Target, a ribosome recycling factor domain-containing protein from Phytophthora kernoviae: MRPGKADAGIFDELHVQAYGQHVPLAQVAQVAVVGTHALSVTVYDPSLIQDLRKAIEAMNPVYSIREDVGSLEISFPKMSQETRAELLKATKKQAEQARQHVRRVRQDAMNHAKKLKDVVSEDGAEEQKELIQKVTDDAIAEIGKLLAAKEKDLTSV

Starting binder: MTIEEKIKEFDKKDKEFLEKSYKKALKEVLSLSKEERDEYLKEIIKEMLKELVIQSIKFMFGDDI

A model of the two together, with the target as the first chain:
Amino acid sequence: MRPGKADAGIFDELHVQAYGQHVPLAQVAQVAVVGTHALSVTVYDPSLIQDLRKAIEAMNPVYSIREDVGSLEISFPKMSQETRAELLKATKKQAEQARQHVRRVRQDAMNHAKKLKDVVSEDGAEEQKELIQKVTDDAIAEIGKLLAAKEKDLTSV
Amino acid sequence: MTIEEKIKEFDKKDKEFLEKSYKKALKEVLSLSKEERDEYLKEIIKEMLKELVIQSIKFMFGDDI
């Protein structure tokens, strides 16, 4: 599930049939944001416009595509309130699961650091534990900041 | 693949990465002086944790799940 906002990164993994090969979109076109719900994709070779159109339609048929000379303007439907609520709920679940994953990584890293206690100084071992805690606490805080940004993004559309 | 299946696979890969990285670090650290060991392990742990944190953030915000 993806929000209805235009983001050039939507097409990062899209491949286009070009010259008998499947190549990344970035090799054959430039993507630009032209509105809150619209992207422009300009091909370097206009003969590829129909292959590009087909790839985008296969990716998501609900996109509205307006063809211009050497370019496509892709429009995204606005999300309903119910769809936004569903995406927000899923995003909160993903954030909590990411935080829980970081906590598991912290515990696993602490356990492995204990196994190395005999090969480092006692001060070094304590410094390692403090580093693990700080890096993972900072990561949990960063996940919270990214969630808050995503919540604002989803409620503004 | 469901979000829960992706999380389980992600956790398994991370566990394997940590175990392999610590085993490699142990082998390398035994050839170092005591002073070098503290700095070496601090740097390796920092790098391992940064990679795992980056993957967790990419899971949440980098892929459509």

The site was a largely helical face of the target, spanning residues 91 to 150. The binder's first helix ran past target H101, R104, H112 and L116, while its second reached from the target loop at V120 and S121 across a nonpolar strip formed by I132, V135, A139, I143 and L146. Throughout, residues numbered up to 65 belong to the binder and those above 90 to the target. All structures and binding effects described here were predicted by computation, not measured in a laboratory.

The first variant changed L to M at position 26 and V to A at position 29, and its predicted affinity was higher. L26 had rested on target L116, whereas the longer M26 reached V119 as well. A29 drew back from V119, and binder L30 moved into contact with it. Nonpolar packing around V119 may have improved, although neither mutation was tested alone. This variant became the running best.

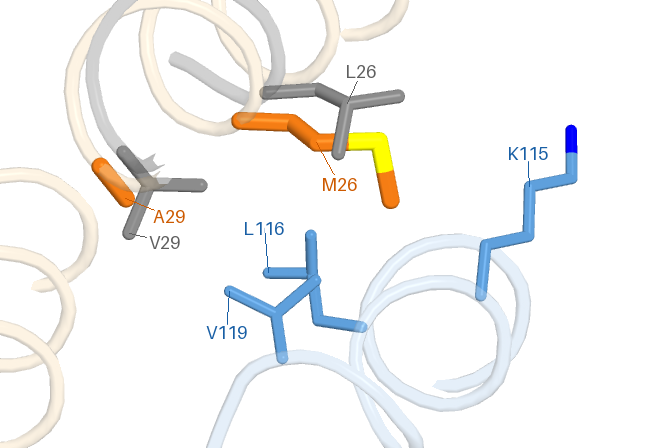
L to M at 26 and V to A at 29 near target K115, L116 and V119, with old side chains gray, new ones orange and target residues blue. Throughout, dashed lines are the polar contacts of just the one model drawn; the discussion ignores those that don't recur across predictions.

Changing R to L at position 37, in the second helix, made predicted binding much weaker. R37 had lain against target V119, and in the starting design had also hydrogen-bonded to its backbone. Leucine cannot donate such a bond from its side chain, which may explain why the variant could not be placed reliably on the target.

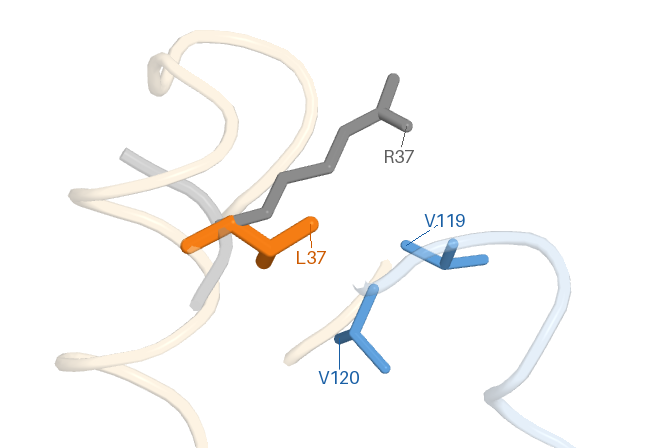
R to L at 37 beside target V119 and V120.

A variant combining D to E at position 11, D to A at position 14 and L to F at position 18 was far inferior by the score. E11 preserved the salt bridge to target R104, but A14 gave up the hydrogen bond to H101. F18 retained A109 and H112 while losing D108. The missing bond and the bulkier ring were both plausible causes.

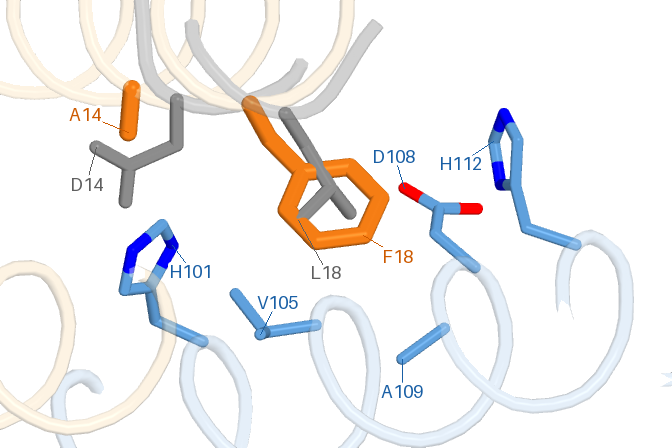
L to F at 18 and D to A at 14 with target H101, V105, D108, A109 and H112.

With L to F at position 30 and L to K at position 41, predicted affinity decreased sharply, and no dependable binding arrangement emerged. L30 had touched target V119, and L41 had sat against L116 and V120. A charge in this nonpolar patch was probably costly, though the larger F30 may also have interfered.

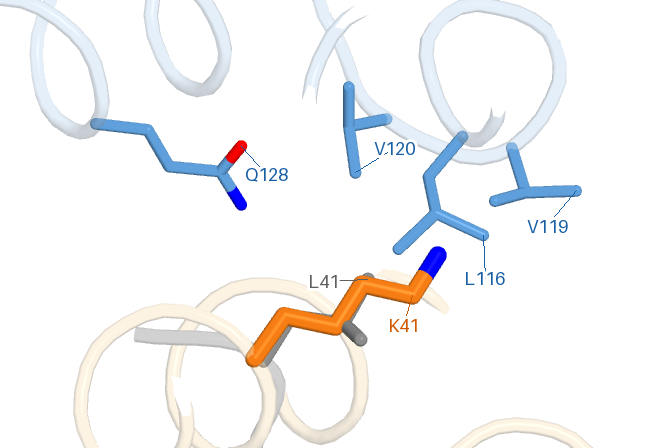
L to K at 41 among target L116, V119, V120 and Q128.

The mutation M to F at position 60 was expected to enhance affinity. M60, late in the second helix, had contacted only target A98, while F60 spread across Q97, A98 and H101. Binder I57 also gained contact with L146, although binder S56 lost its hydrogen bond to H101. A broad ring seemed to suit the room left by the small A98, and F60 joined the running best.

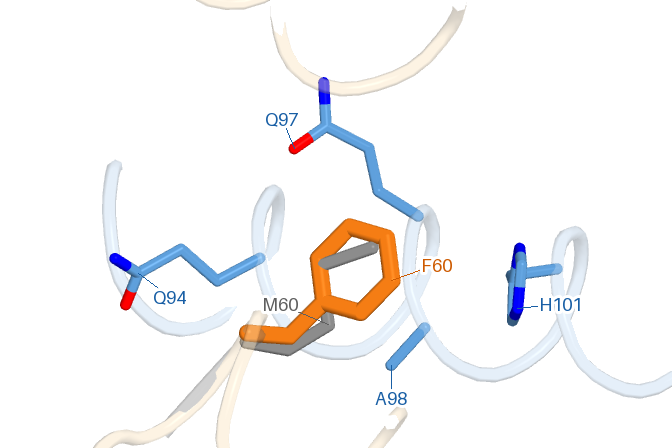
M to F at 60 facing target Q94, Q97, A98 and H101.

Predicted affinity was lower after F to P at position 60. Proline met target Q94, A95 and A98 but no longer reached Q97 or H101. The smaller side chain and proline's tendency to disturb helices could both have mattered, and F60 was kept.

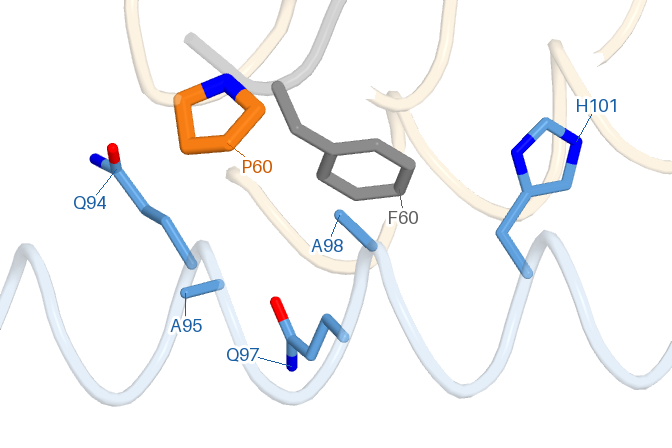
F to P at 60 with target Q94, A95, Q97, A98 and H101.

Replacing K with E at position 46 left predicted affinity essentially unchanged. Both side chains leaned on target L131, suggesting that this contact relied on their carbon stems and was indifferent to charge. The running best retained K46.

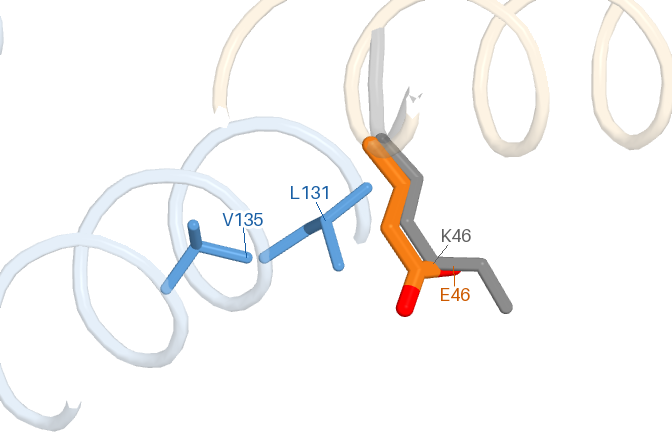
K to E at 46 near target L131 and V135.

The pairing of L to P at position 52 with F to A at position 60 gave weaker predicted binding. P52 still touched target V105, but A60 contacted only A95 in place of Q97, A98 and H101. Losing the ring was a likely cause, though a proline in mid-helix may have shared the responsibility.

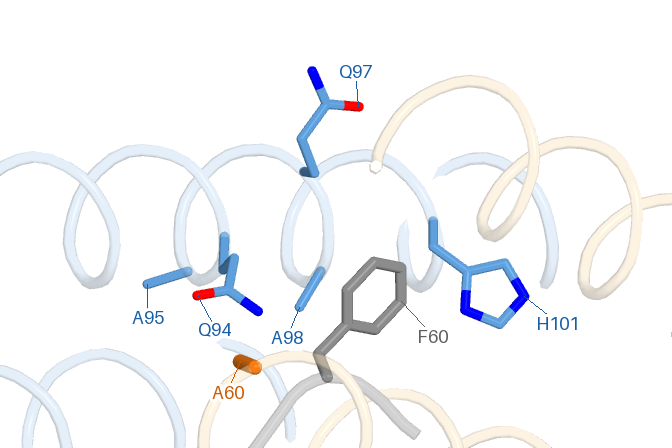
F to A at 60 opposite target Q94, A95, Q97, A98 and H101.

For R to W at position 37, predicted affinity was far lower. In the running best, R37 both lay against target V119 and hydrogen-bonded to its backbone, whereas the variant had no credible position on the target. Tryptophan carries a donor, but its rigid ring presumably could not reproduce arginine's flexible reach.

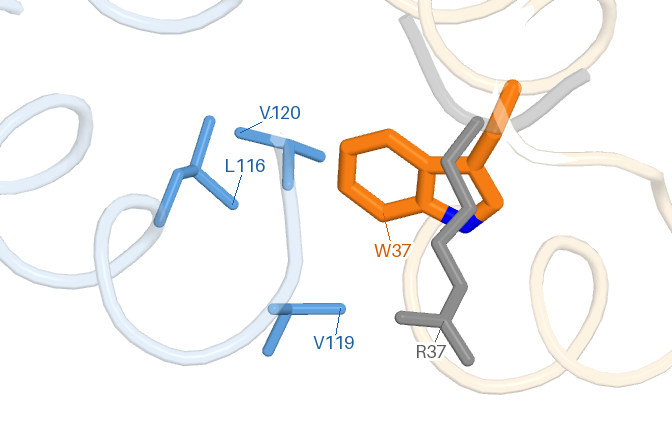
R to W at 37 next to target L116, V119 and V120.

Together, I to L at position 7, I to Y at position 45 and F to I at position 61 were expected to reduce affinity greatly. I7 had only grazed target Q97 and R104, but I45 had fitted against Q128, L131 and I132, and F61 against A95 and I143. Crowding at 45 or lost bulk at 61 seemed the likelier causes, but the modelled complex was too uncertain to tell.

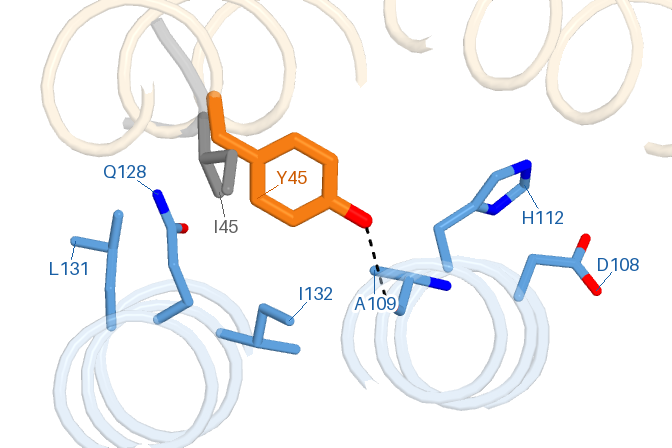
I to Y at 45 with target H112, Q128, L131 and I132 among the surrounding residues.

Predicted binding was also much weaker with K to R at position 15, R to E at position 37 and K to L at position 42, and the binder's placement was again unresolved. K15 had contacted target D108, while K42 had merely brushed E127 and L131. Glutamate cannot donate a hydrogen bond to the V119 backbone, so the loss of R37 may have been enough to explain the result.

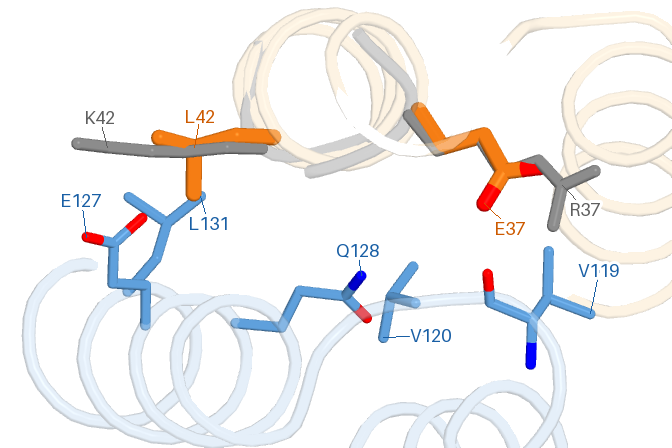
K to L at 42 and R to E at 37 near target V119, V120, E127, Q128 and L131.

The mutation F to Y at position 10 was inferior by the score. Either ring lay on target H101, and the added hydroxyl found no hydrogen-bond partner on the target. Elsewhere, binder L52 lost V105, I57 shifted from L146 to I143, and S56 bonded to H101. These mixed changes offered no clear explanation.

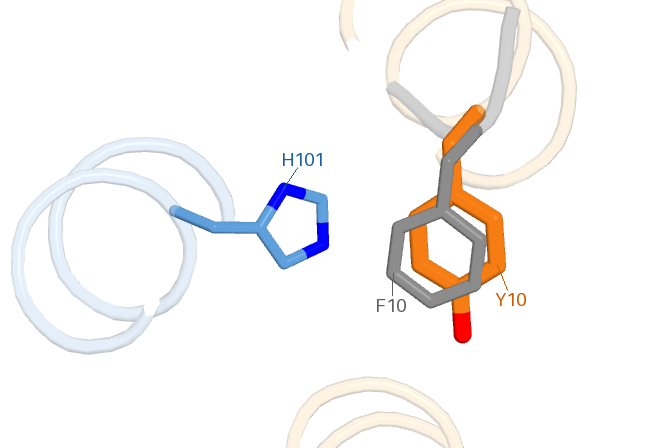
F to Y at 10 against target H101.

When I to A at position 7 accompanied K to P at position 15, predicted affinity decreased steeply. Position 7 had little contact before or after, while P15 largely withdrew from target D108. Farther away, binder D38 lost G124 and L41 lost L116. Proline may have distorted the first helix and shifted the binder, although its effect was not isolated.

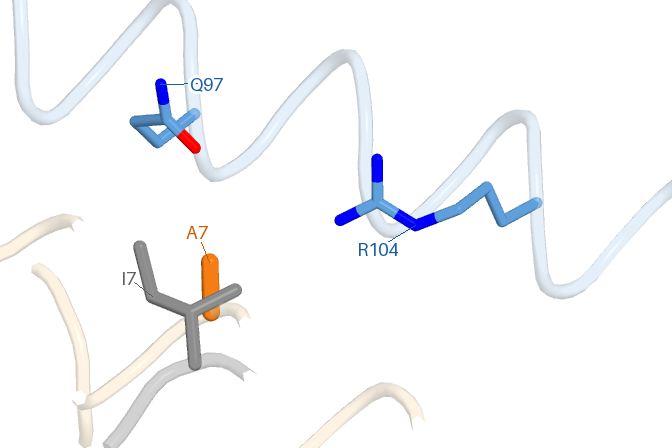
I to A at 7 near target Q97 and R104.

Introducing R to Y at position 37 and F to Y at position 61 gave far lower predicted affinity and no trustworthy model of the complex. The first mutation removed arginine's hold on target V119, and the second added a hydroxyl where F61 had met the nonpolar A95 and I143. Since every replacement of R37 had fared similarly, little could be concluded about Y61.

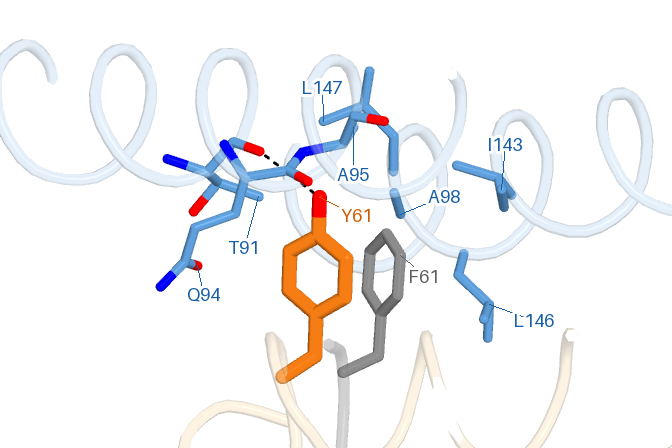
F to Y at 61 with target A95, A98, I143, L146 and their neighbours.

A variant carrying E to R at position 19, K to R at position 42 and F to K at position 60 was expected to reduce affinity substantially. R42 formed a new salt bridge with target E127, but R19 kept little of the contact E19 had made with H112. K60 retained Q97 and A98 while losing H101. The added ion pair apparently could not offset the lost packing.

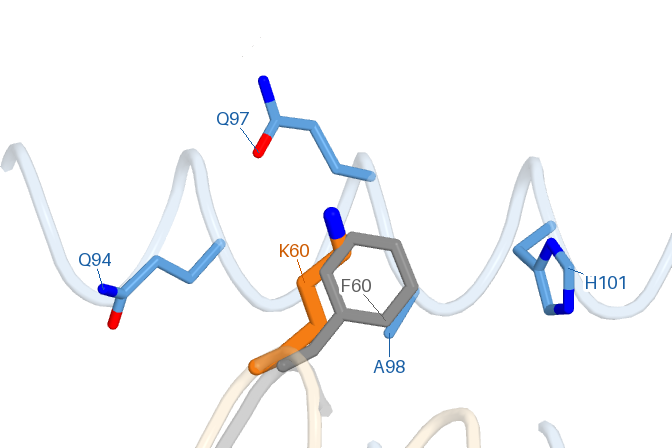
F to K at 60 beside target Q94, Q97, A98 and H101.

With D to T at position 14, predicted affinity increased. Like aspartate, threonine both touched target H101 and hydrogen-bonded to it. Binder S56 gained a bond to H101 as D11 lost one, and binder L18 and L52 each shed a contact. The contacts did not clearly explain the gain, but a neutral side chain that keeps the bond may be less costly to bury. T14 was carried forward.

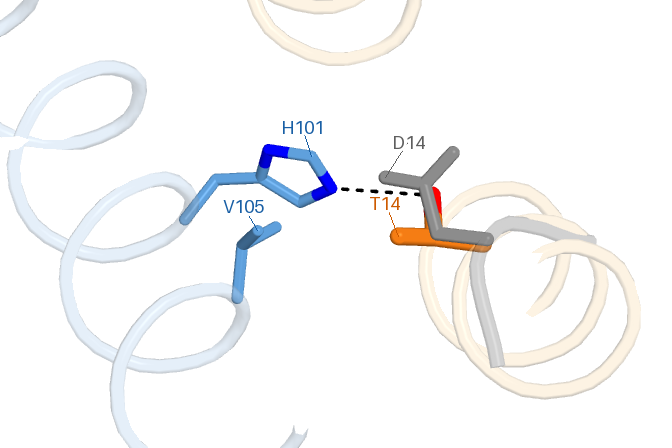
D to T at 14 near target H101 and V105.

The combination of L to I at position 18, Y to F at position 22 and M to K at position 26 gave stronger predicted binding. L18 had by then only skimmed the target, whereas I18 settled against V105, D108 and H112. F22 gave up the hydrogen bond to the A109 backbone but added A113 to its contacts with A109, H112 and L116. K26 kept L116 and V119, presumably through its carbon stem. Binder I45, L52 and I57 also gained contacts, suggesting a closer overall fit that could not be credited to any single mutation. All three were retained.

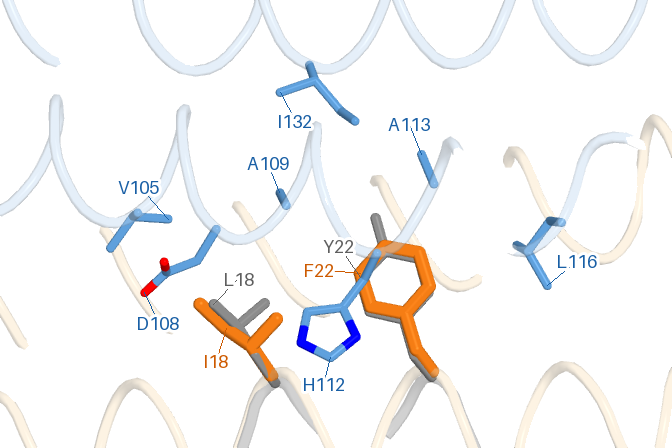
Y to F at 22 and L to I at 18 with target V105, D108, A109, H112, A113 and L116.

That variant was the best overall, differing from the start by T14, I18, F22, K26, A29 and F60. Its predicted affinity was far higher than that of the starting binder, and its interface was modelled with confidence.

Final binder: MTIEEKIKEFDKKTKEFIEKSFKKAKKEALSLSKEERDEYLKEIIKEMLKELVIQSIKFFFGDDI

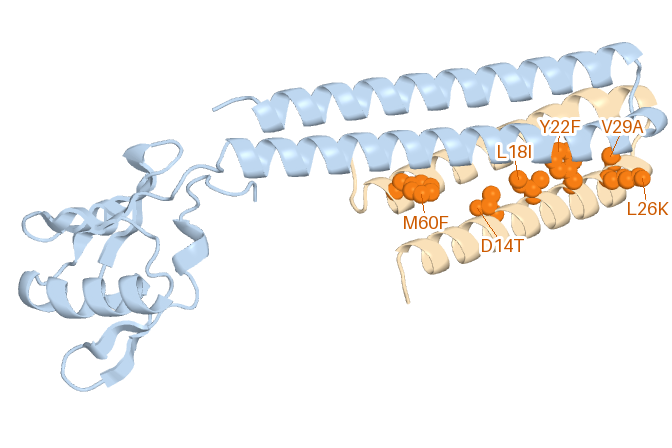
The final complex, with the target pale blue, the binder pale orange and the side chains that differ from the start as orange spheres.

The predictions favored a largely nonpolar interface with a few well-placed polar anchors. The clearest requirements were arginine at binder position 37, bonded to the target V119 backbone, and phenylalanine at 60, covering Q97, A98 and H101. Around target H101, they preferred phenylalanine to tyrosine at 10 and threonine to aspartate at 14. The best design also paired an acid at 11 with target R104 and bonded D38 to target S121, though neither position was tested alone.

Support for the remaining packing came from combined mutations or retained contacts: isoleucine at 18, phenylalanine at 22 and a long side chain at 26 along the target helix from V105 to V119, and L41, I45, L49, V53, I57 and F61 along the second binder helix. Position 46 tolerated either charge. The predictions argued against replacing R37, shrinking or charging position 60, putting proline in either helix and, less certainly, placing a charge at 41 or a bulky ring at 18 or 45.